Sequence variants of a minibinder against a Rhodococcus AraC effector-binding domain

The target was an AraC effector-binding domain-containing protein from Rhodococcus.

Target sequence: MSVEFVDLEETWVAGLPVRSPKRALGSLYDTNLERAWSGILNQDIGEPLGSIYTDYVPAIGSYSTQIVGYRTAAGNVRDGHVVARIPAGTYAKFSAVGNFPRVLTTIWKDISHAEENRSFRRAYTGEFEVYPHAYKIEMFVPVDTSGSR

Starting minibinder: SPPPRRRRYFVVLFPSGGAMPVPADLVDAYRESGTISPEAKAVAEIELTDEDDIGAVVREALRRWRARQ

Predicted structure:
């Protein structure tokens, strides 16, 4: 397994927030997450779908708020949606191919393994997740470049 | 084309440093449900239109809030 690094510009996602503490371990029956995605998909927004993970509890790295929604570059935010920011910076890129929702377990497992193997250090400034097509997920995990530790 | 609608948000600042504009009329509901952590602060009120650069508006609002601390 190799980790690809990319530089991203500041990115915004608008959508619905879900406090989802167990997603990294493949809990695929989170009713709030399913409801949020249904709410987004039923609106037929026409922007690329995307998700941001933020508001981490540092001692519990999987405990965060996930914004599920769509990428927006301007103020095209639908009524009732929150907005979340991914800072510009260096990101580790992961991808996985497979059936939703099991593919989420695969990609988070790969991220965890890469971190355990010290292939990179996570910065926890926000993760950005995109869905290039129905069977693929790409995840951008912020990298701590402030020095080797 | 119709004129841009103005929508009001509070910028919610998380202890981790993240910022999330939330529609002003939903902040209380999200606090009650636990979707926004109890440590998060609503630190600035902003208005957004479809013509606004969200990043610029939020950054300026946070800059002004931080200057008053």
């Amino acid at each position: 397994m190799s980790v690809e690094f990319v530089d991203l510009e500041e990115t915004w996602v608008a959508g619905l927030p879900v406090r989802s503490p167990k997603r990294a371990l493949g809990s695929l029956y989170d009713t709030n997450l399913e409801r949020a995605w249904s709410g987004i998909l039923n609106q037929d927004i026409g922007e690329p779908l995307g998700s941001i993970y933020t508001d981490y509890v540092p001692a519990i790295g999987s405990y965060s708020t996930q914004i599920v929604g769509y990428r927006t570059a301007a103020g095209n935010v639908r009524d009732g949606h929150v907005v979340a920011r991914i800072p510009a910076g260096t990101y580790a890129k992961f991808s996985a191919v497979g059936n939703f929702p099991r593919v989420l377990t695969t990609i988070w497992k790969d991220i965890s393994h890469a971190e355990e193997n010290r292939s990179f250090r996570r910065a926890y400034t926000g993760e950005f997740e995109v869905y290039p097509h129905a069977y693929k997920i790409e995840m951008f995990v912020p990298v701590d470049t402030s020095g080797s530790r | 084309s119709p004129p841009p609608r103005r929508r009001r948000y509070f910028v919610v600042l998380f202890p981790s440093g993240g910022a999330m504009p939330v529609p002003a009329d939903l902040v209380d509901a999200y606090r009650e449900s636990g979707t926004i952590s109890p440590e998060a602060k609503a630190v600035a009120e902003i208005e957004l239109t479809d013509e606004d650069d969200i990043g610029a508006v939020v950054r300026e609002a946070l800059r002004r809030w931080r200057a008053r601390q």

Every structure and every judgment of binding below came from prediction, and none from experiment.

1. The first trial made Y9->F in the binder's first strand, and predicted affinity fell. Y9 had only grazed target V77 and H81, yet without its hydroxyl the binder could not be placed reliably on the target. Such light contacts did not explain the loss. The starting design remained the parent sequence, the best so far and the base for the next trial.

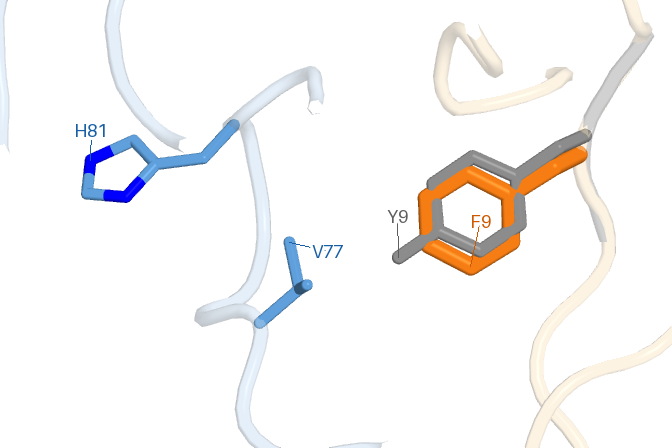
Y9->F beside target V77 and H81, with the old side chain in gray, the new one in orange and target residues in blue. Dashes in these pictures mark polar contacts in a single prediction; the discussion ignores those that don't recur across predictions.

2. I54->V, in the binder's second helix, lowered predicted affinity. I54 had rested against target W12, G75 and V83, and the valine variant had no dependable binding mode. Valine is one carbon shorter, so it may have lacked the reach to cover this largely nonpolar patch.

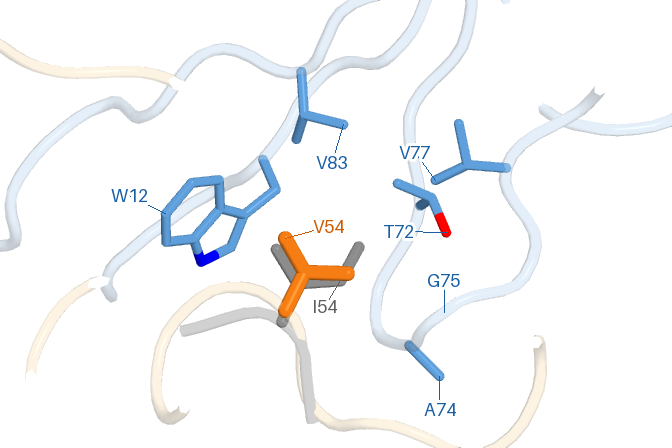
I54->V overlaid on the parent sequence's pose, near target W12, G75 and V83.

3. With D52->R/I54->W, predicted affinity dropped. Binder D52, in a loop, had shared a backbone hydrogen bond with target G75, next to the patch covered by I54. The variant yielded no trustworthy complex. The charge reversal or the bulky indole could have disturbed this region, but the trial did not separate them.

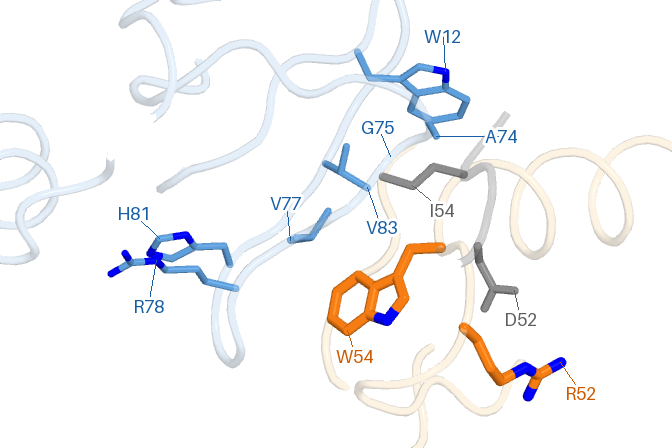
D52->R/I54->W among target residues including W12, G75, V77 and V83.

4. R7->G/F14->Y changed two positions in the binder's first strand, and predicted affinity went down. R7 had hydrogen bonded to the backbone of target G75 and V77, while F14 lay against target D55. The variant's placement was uncertain. Glycine removes the hydrogen-bonding side chain and tends to loosen a strand, a plausible cause, though the added tyrosine hydroxyl could also have mattered.

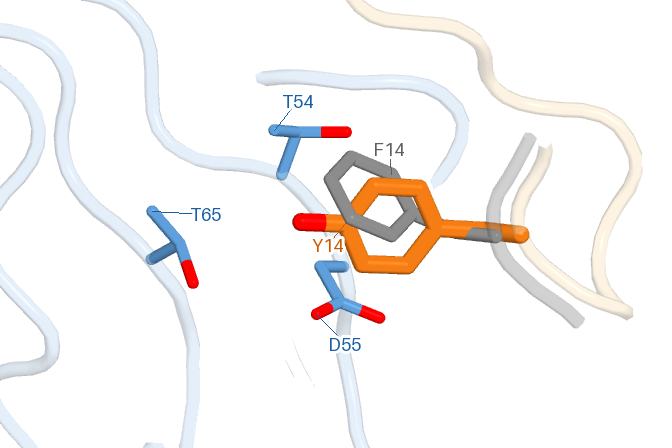
F14->Y superimposed on the parent sequence's pose, with target T54, D55 and T65.

5. P21->I, in the binder's second strand, raised predicted affinity sharply. Both residues touched target V83 and formed a backbone hydrogen bond with it, so the contacts alone did not account for the gain. Proline has no amide hydrogen and restricts the backbone, and replacing it probably let this strand pair more comfortably with the target's strand. This variant became the parent sequence.

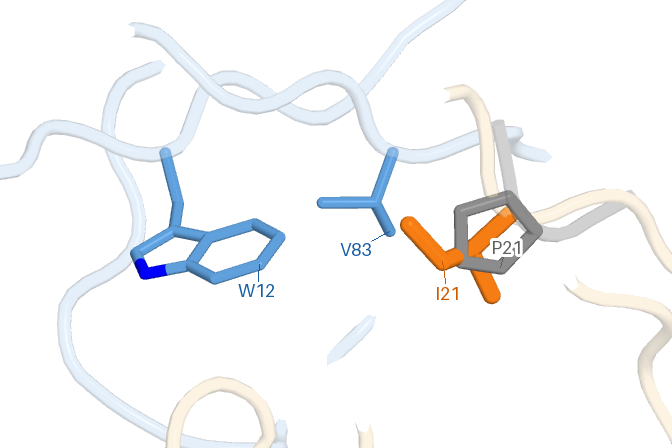
P21->I with target W12 and V83.

6. The pair M20->I/D52->Y brought a fall in predicted affinity. In the second strand, M20 had reached target I67 and V82, whereas isoleucine met A84 instead. D52 only brushed target A74 and G75 in the parent sequence, and tyrosine added packing and hydrogen bonds at G75 and V77. Meanwhile binder L26 lost target G80, and binder I54 lost target V83. The new loop contacts may have been too little to offset poorer packing elsewhere.

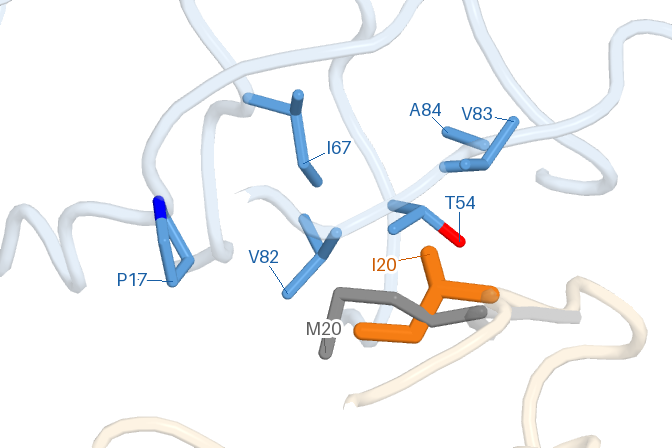
M20->I surrounded by target residues including I67, V82 and A84.

7. I21->V left predicted affinity about level. Valine kept the backbone hydrogen bond to target V83 but gave up the packing against it. That suggested the strand pairing mattered more here than the side-chain contact. The parent sequence retained I21.

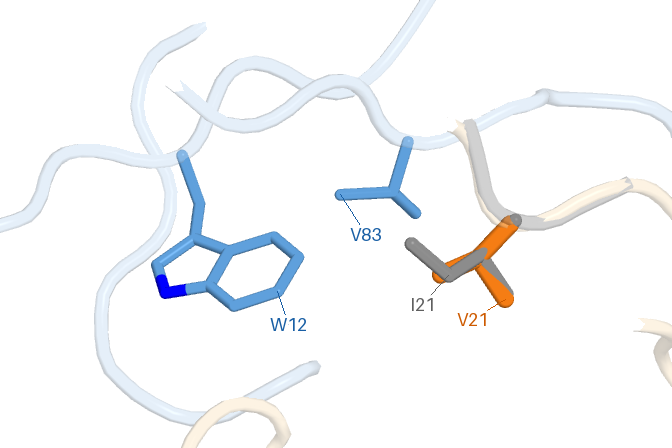
I21->V next to target W12 and V83.

8. After R5->Y/G18->Y, predicted affinity fell steeply. The binder's loop residue R5 had formed a salt bridge with target D79, and tyrosine found no lasting partner. G18, in the second strand, had scarcely met the target, while Y18 pressed against target I52, T54, A84, T125 and G126. Binder F14 lost target T54, and binder I54 lost target V83. The large ring may have pried the interface apart, although the missing salt bridge was another possible cause.

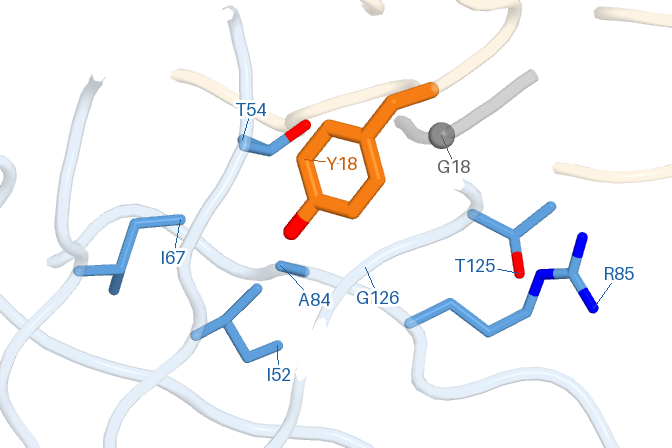
G18->Y with target residues including I52, T54, A84, T125 and G126.

9. I54->R/V58->F, both in the second helix, made little difference to predicted affinity. Arginine kept isoleucine's contacts with target W12 and V83 and traded those with A74 and G75 for a hydrogen bond to the T72 backbone, its long aliphatic stem perhaps standing in for isoleucine. F58 touched target W12, as valine had, and also R85. However, binder R59 now sat near the likewise positive target R85, and binder I21 stopped packing against V83. Gains and losses seemed to cancel, and neither mutation was kept.

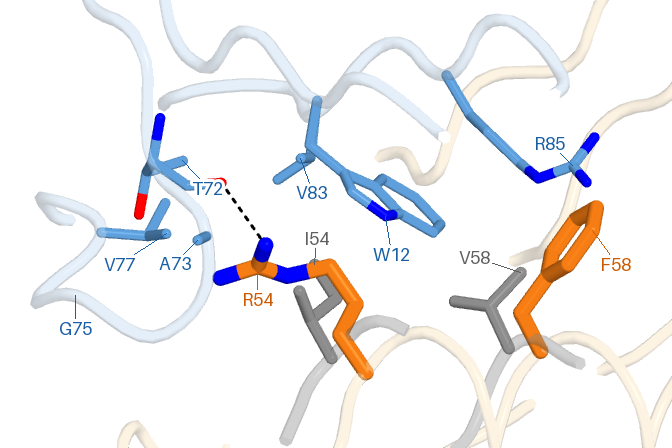
I54->R/V58->F facing target W12, T72, V83 and R85.

10. F14->R/D52->S reduced predicted affinity. F14 had covered target T54 and D55. Arginine stayed against D55 and formed a salt bridge with it but no longer covered T54, and S52 was as peripheral as the aspartate before it. A salt bridge must repay the cost of shedding water, so it may have been a poor exchange for aromatic packing, though the serine could have contributed.

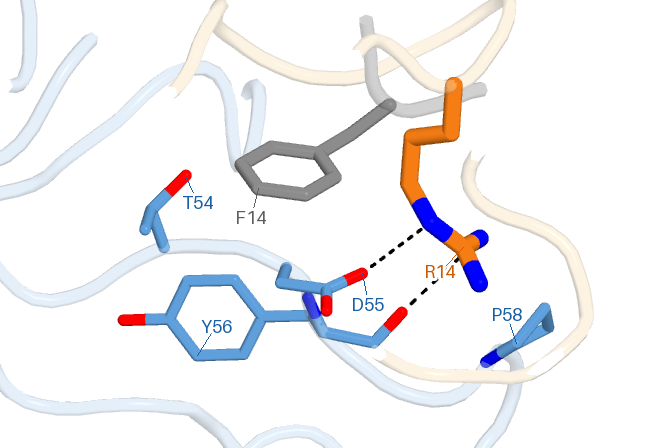
F14->R alongside target T54, D55, Y56 and P58.

11. With the loop mutation D50->E, predicted affinity held roughly steady. Aspartate had skimmed target G75 and N76, and glutamate skimmed A74 and G75, while binder R7 picked up a contact with target D79. Keeping the same charge at the rim probably changed little. The parent sequence stayed as it was.

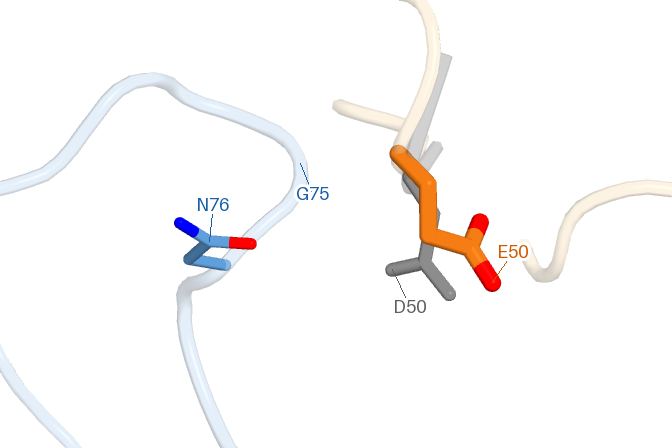
D50->E near target G75 and N76.

12. D52->I/I54->Y sent predicted affinity down. Binder position 52 went from a faint contact to no consistent one. Tyrosine retained target W12, A74 and V83 but not G75. Binder L48 gained target V77, but R7 lost its hydrogen bond to that residue's backbone, and I21 lost its packing against target V83. These scattered changes suggested that the binder had shifted, possibly to make room for the ring.

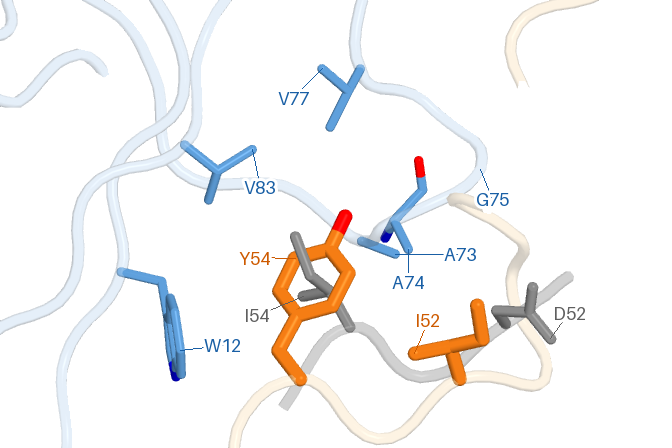
D52->I/I54->Y with target residues including W12, A74, G75 and V83.

13. I36->E/I54->L produced a large drop in predicted affinity. Binder I36, in a loop, had been just within reach of target D55, and I54 had fitted against target W12, A74, G75 and V83. No convincing complex emerged for the variant. Glutamate may have been repelled by D55, and leucine's different branching may have fitted the patch badly, but neither was tested alone.

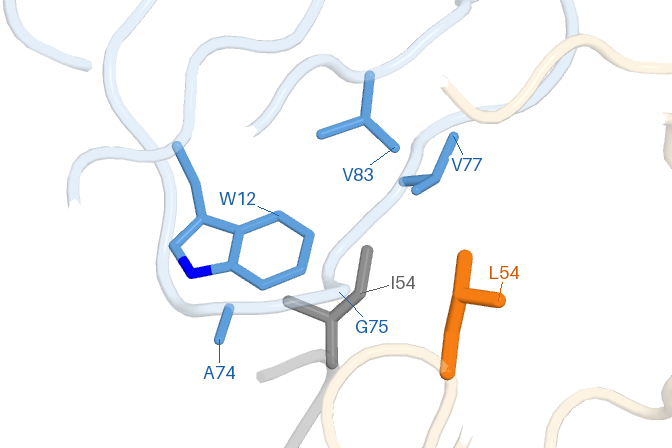
I54->L beside target W12, A74, G75, V77 and V83.

14. When T35->Y was made in a binder loop, predicted affinity declined. Tyrosine preserved threonine's packing against target P17 and its backbone hydrogen bond to target T65, and it also reached target R19. Binder Y30 gained target V82 as well. The contacts offered no explanation for the decline, and showed that touching more of the target did not ensure a better prediction.

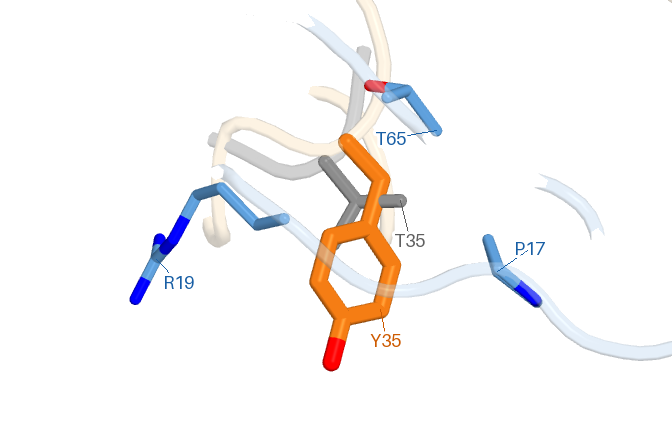
T35->Y with target P17, R19 and T65.

15. A19->T, in the second strand, left predicted affinity essentially unchanged. Alanine had lain loosely beside target V83, A84 and R85, and threonine showed a backbone hydrogen bond with R85. A bond between main chains does not require a threonine side chain, which may be why it brought no clear benefit. The mutation was not carried forward.

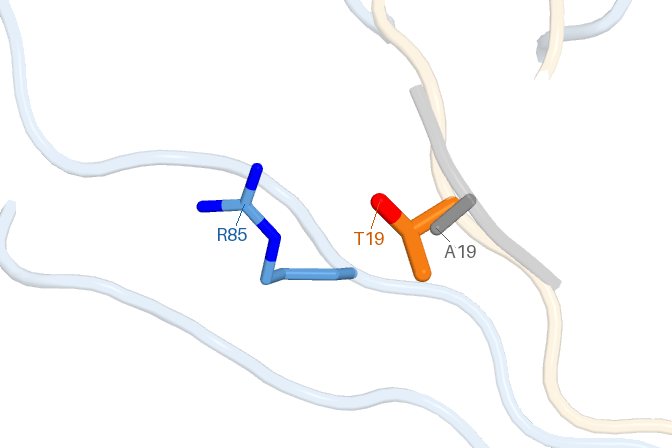
A19->T opposite target R85.

16. With G18->N/R31->F, predicted affinity rose. Where glycine had hardly reached the target, asparagine hydrogen bonded to target T54 and R85 and to the backbone of R85 and T125, and it nestled against R85, P87 and T125. Position 31, in the binder's first helix, made no persistent contact as either residue. Binder S16 gained target T125, M20 gained target A84, and D50 formed a backbone hydrogen bond with target G75, while I54 lost target V83. The polar network made N18 the likelier contributor, but no variant isolated it. Both mutations entered the parent sequence.

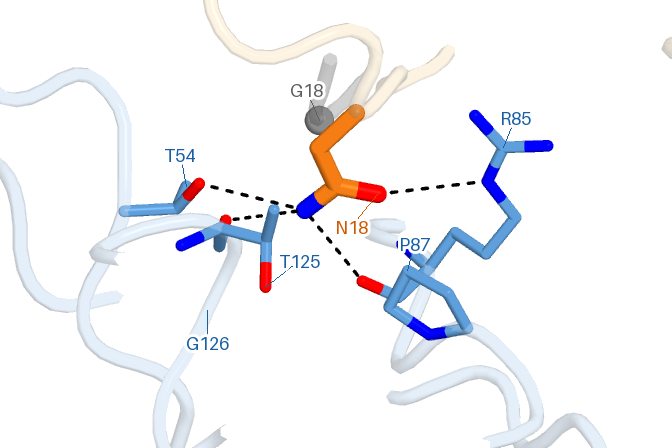
G18->N among target T54, R85, P87, T125 and G126.

17. R5->V/R7->E lowered predicted affinity. By now binder R5 only grazed target V77 and D79, and valine made no regular contact. R7 had donated a hydrogen bond to the backbone of target V77, whereas glutamate lost that bond and put a negative charge near target D79. Repulsion and the loss of both arginines near this acidic loop residue were plausible causes.

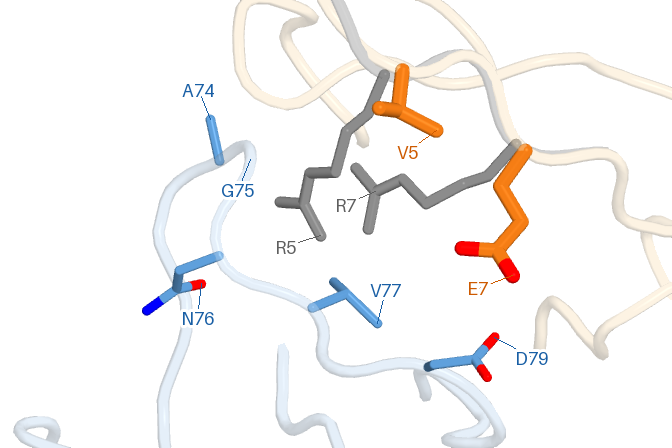
R5->V/R7->E near target residues including G75, V77 and D79.

18. I21->M gave about the same predicted affinity as the parent sequence. Methionine kept both the backbone hydrogen bond and the packing with target V83, and binder L48 gained a contact with target A74. Isoleucine, valine and methionine thus behaved alike, supporting the idea that removing proline mattered more than the shape of its replacement. I21 was retained.

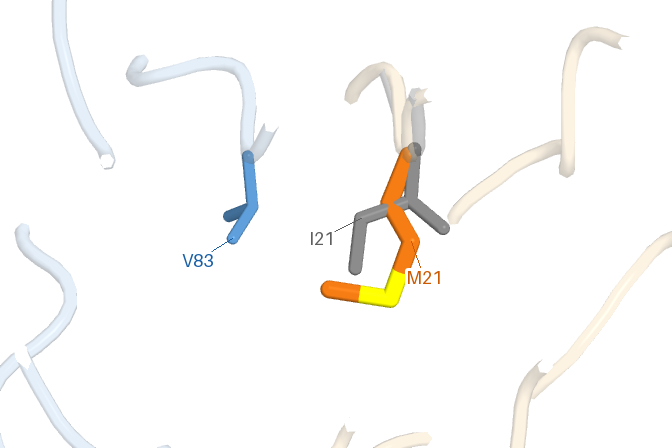
I21->M against target V83.

The best design overall came from trial 16 and carried G18->N/P21->I/R31->F. Its predicted affinity was far above that of the start, and its interface was modelled with confidence.

Final sequence: SPPPRRRRYFVVLFPSGNAMIVPADLVDAYFESGTISPEAKAVAEIELTDEDDIGAVVREALRRWRARQ

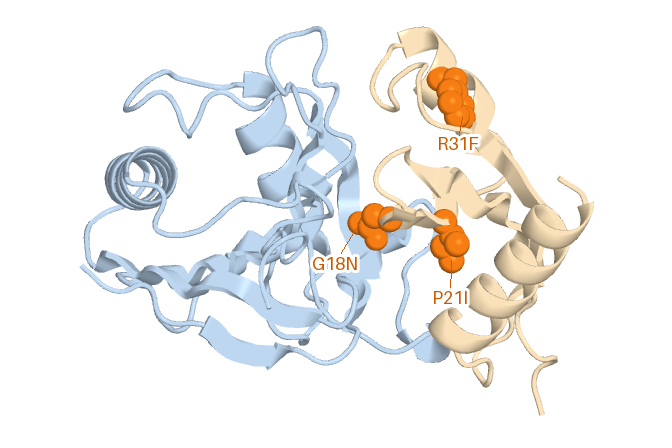
The whole final complex, with the target in pale blue, the binder in pale orange and the side chains that differ from the start as orange spheres.

Taken together, the predictions favored a binder that paired a strand with the target's strand at V83 and R85. Binder position 21 did best with isoleucine, valine or methionine in place of proline. Beside it, the long, flexible M20 covered target I67, V82 and A84, while binder V22, P23 and L26 continued the packing over target G80 to V82. At binder position 18, a compact polar asparagine appeared to suit the site around target T54, R85 and T125 better than a bulky tyrosine, though each was tried only with a second mutation.

Around that strand, the predictions favored isoleucine at binder position 54, which joined V58 against target W12. Valine at 54 fared worse, as did pairs containing leucine, tyrosine or tryptophan there, and only arginine together with F58 held level. The best design also kept an aromatic F14 over target T54 and D55, a small T35 at target P17, and tyrosine at position 9. Its R7 bonded to the backbone of target V77, and its R59 paired with target E10. The features to avoid appeared to be proline at 21, tyrosine at 35 and, judging from paired mutations, acidic side chains near target D55 or D79 and large rings that added contacts at the expense of existing packing.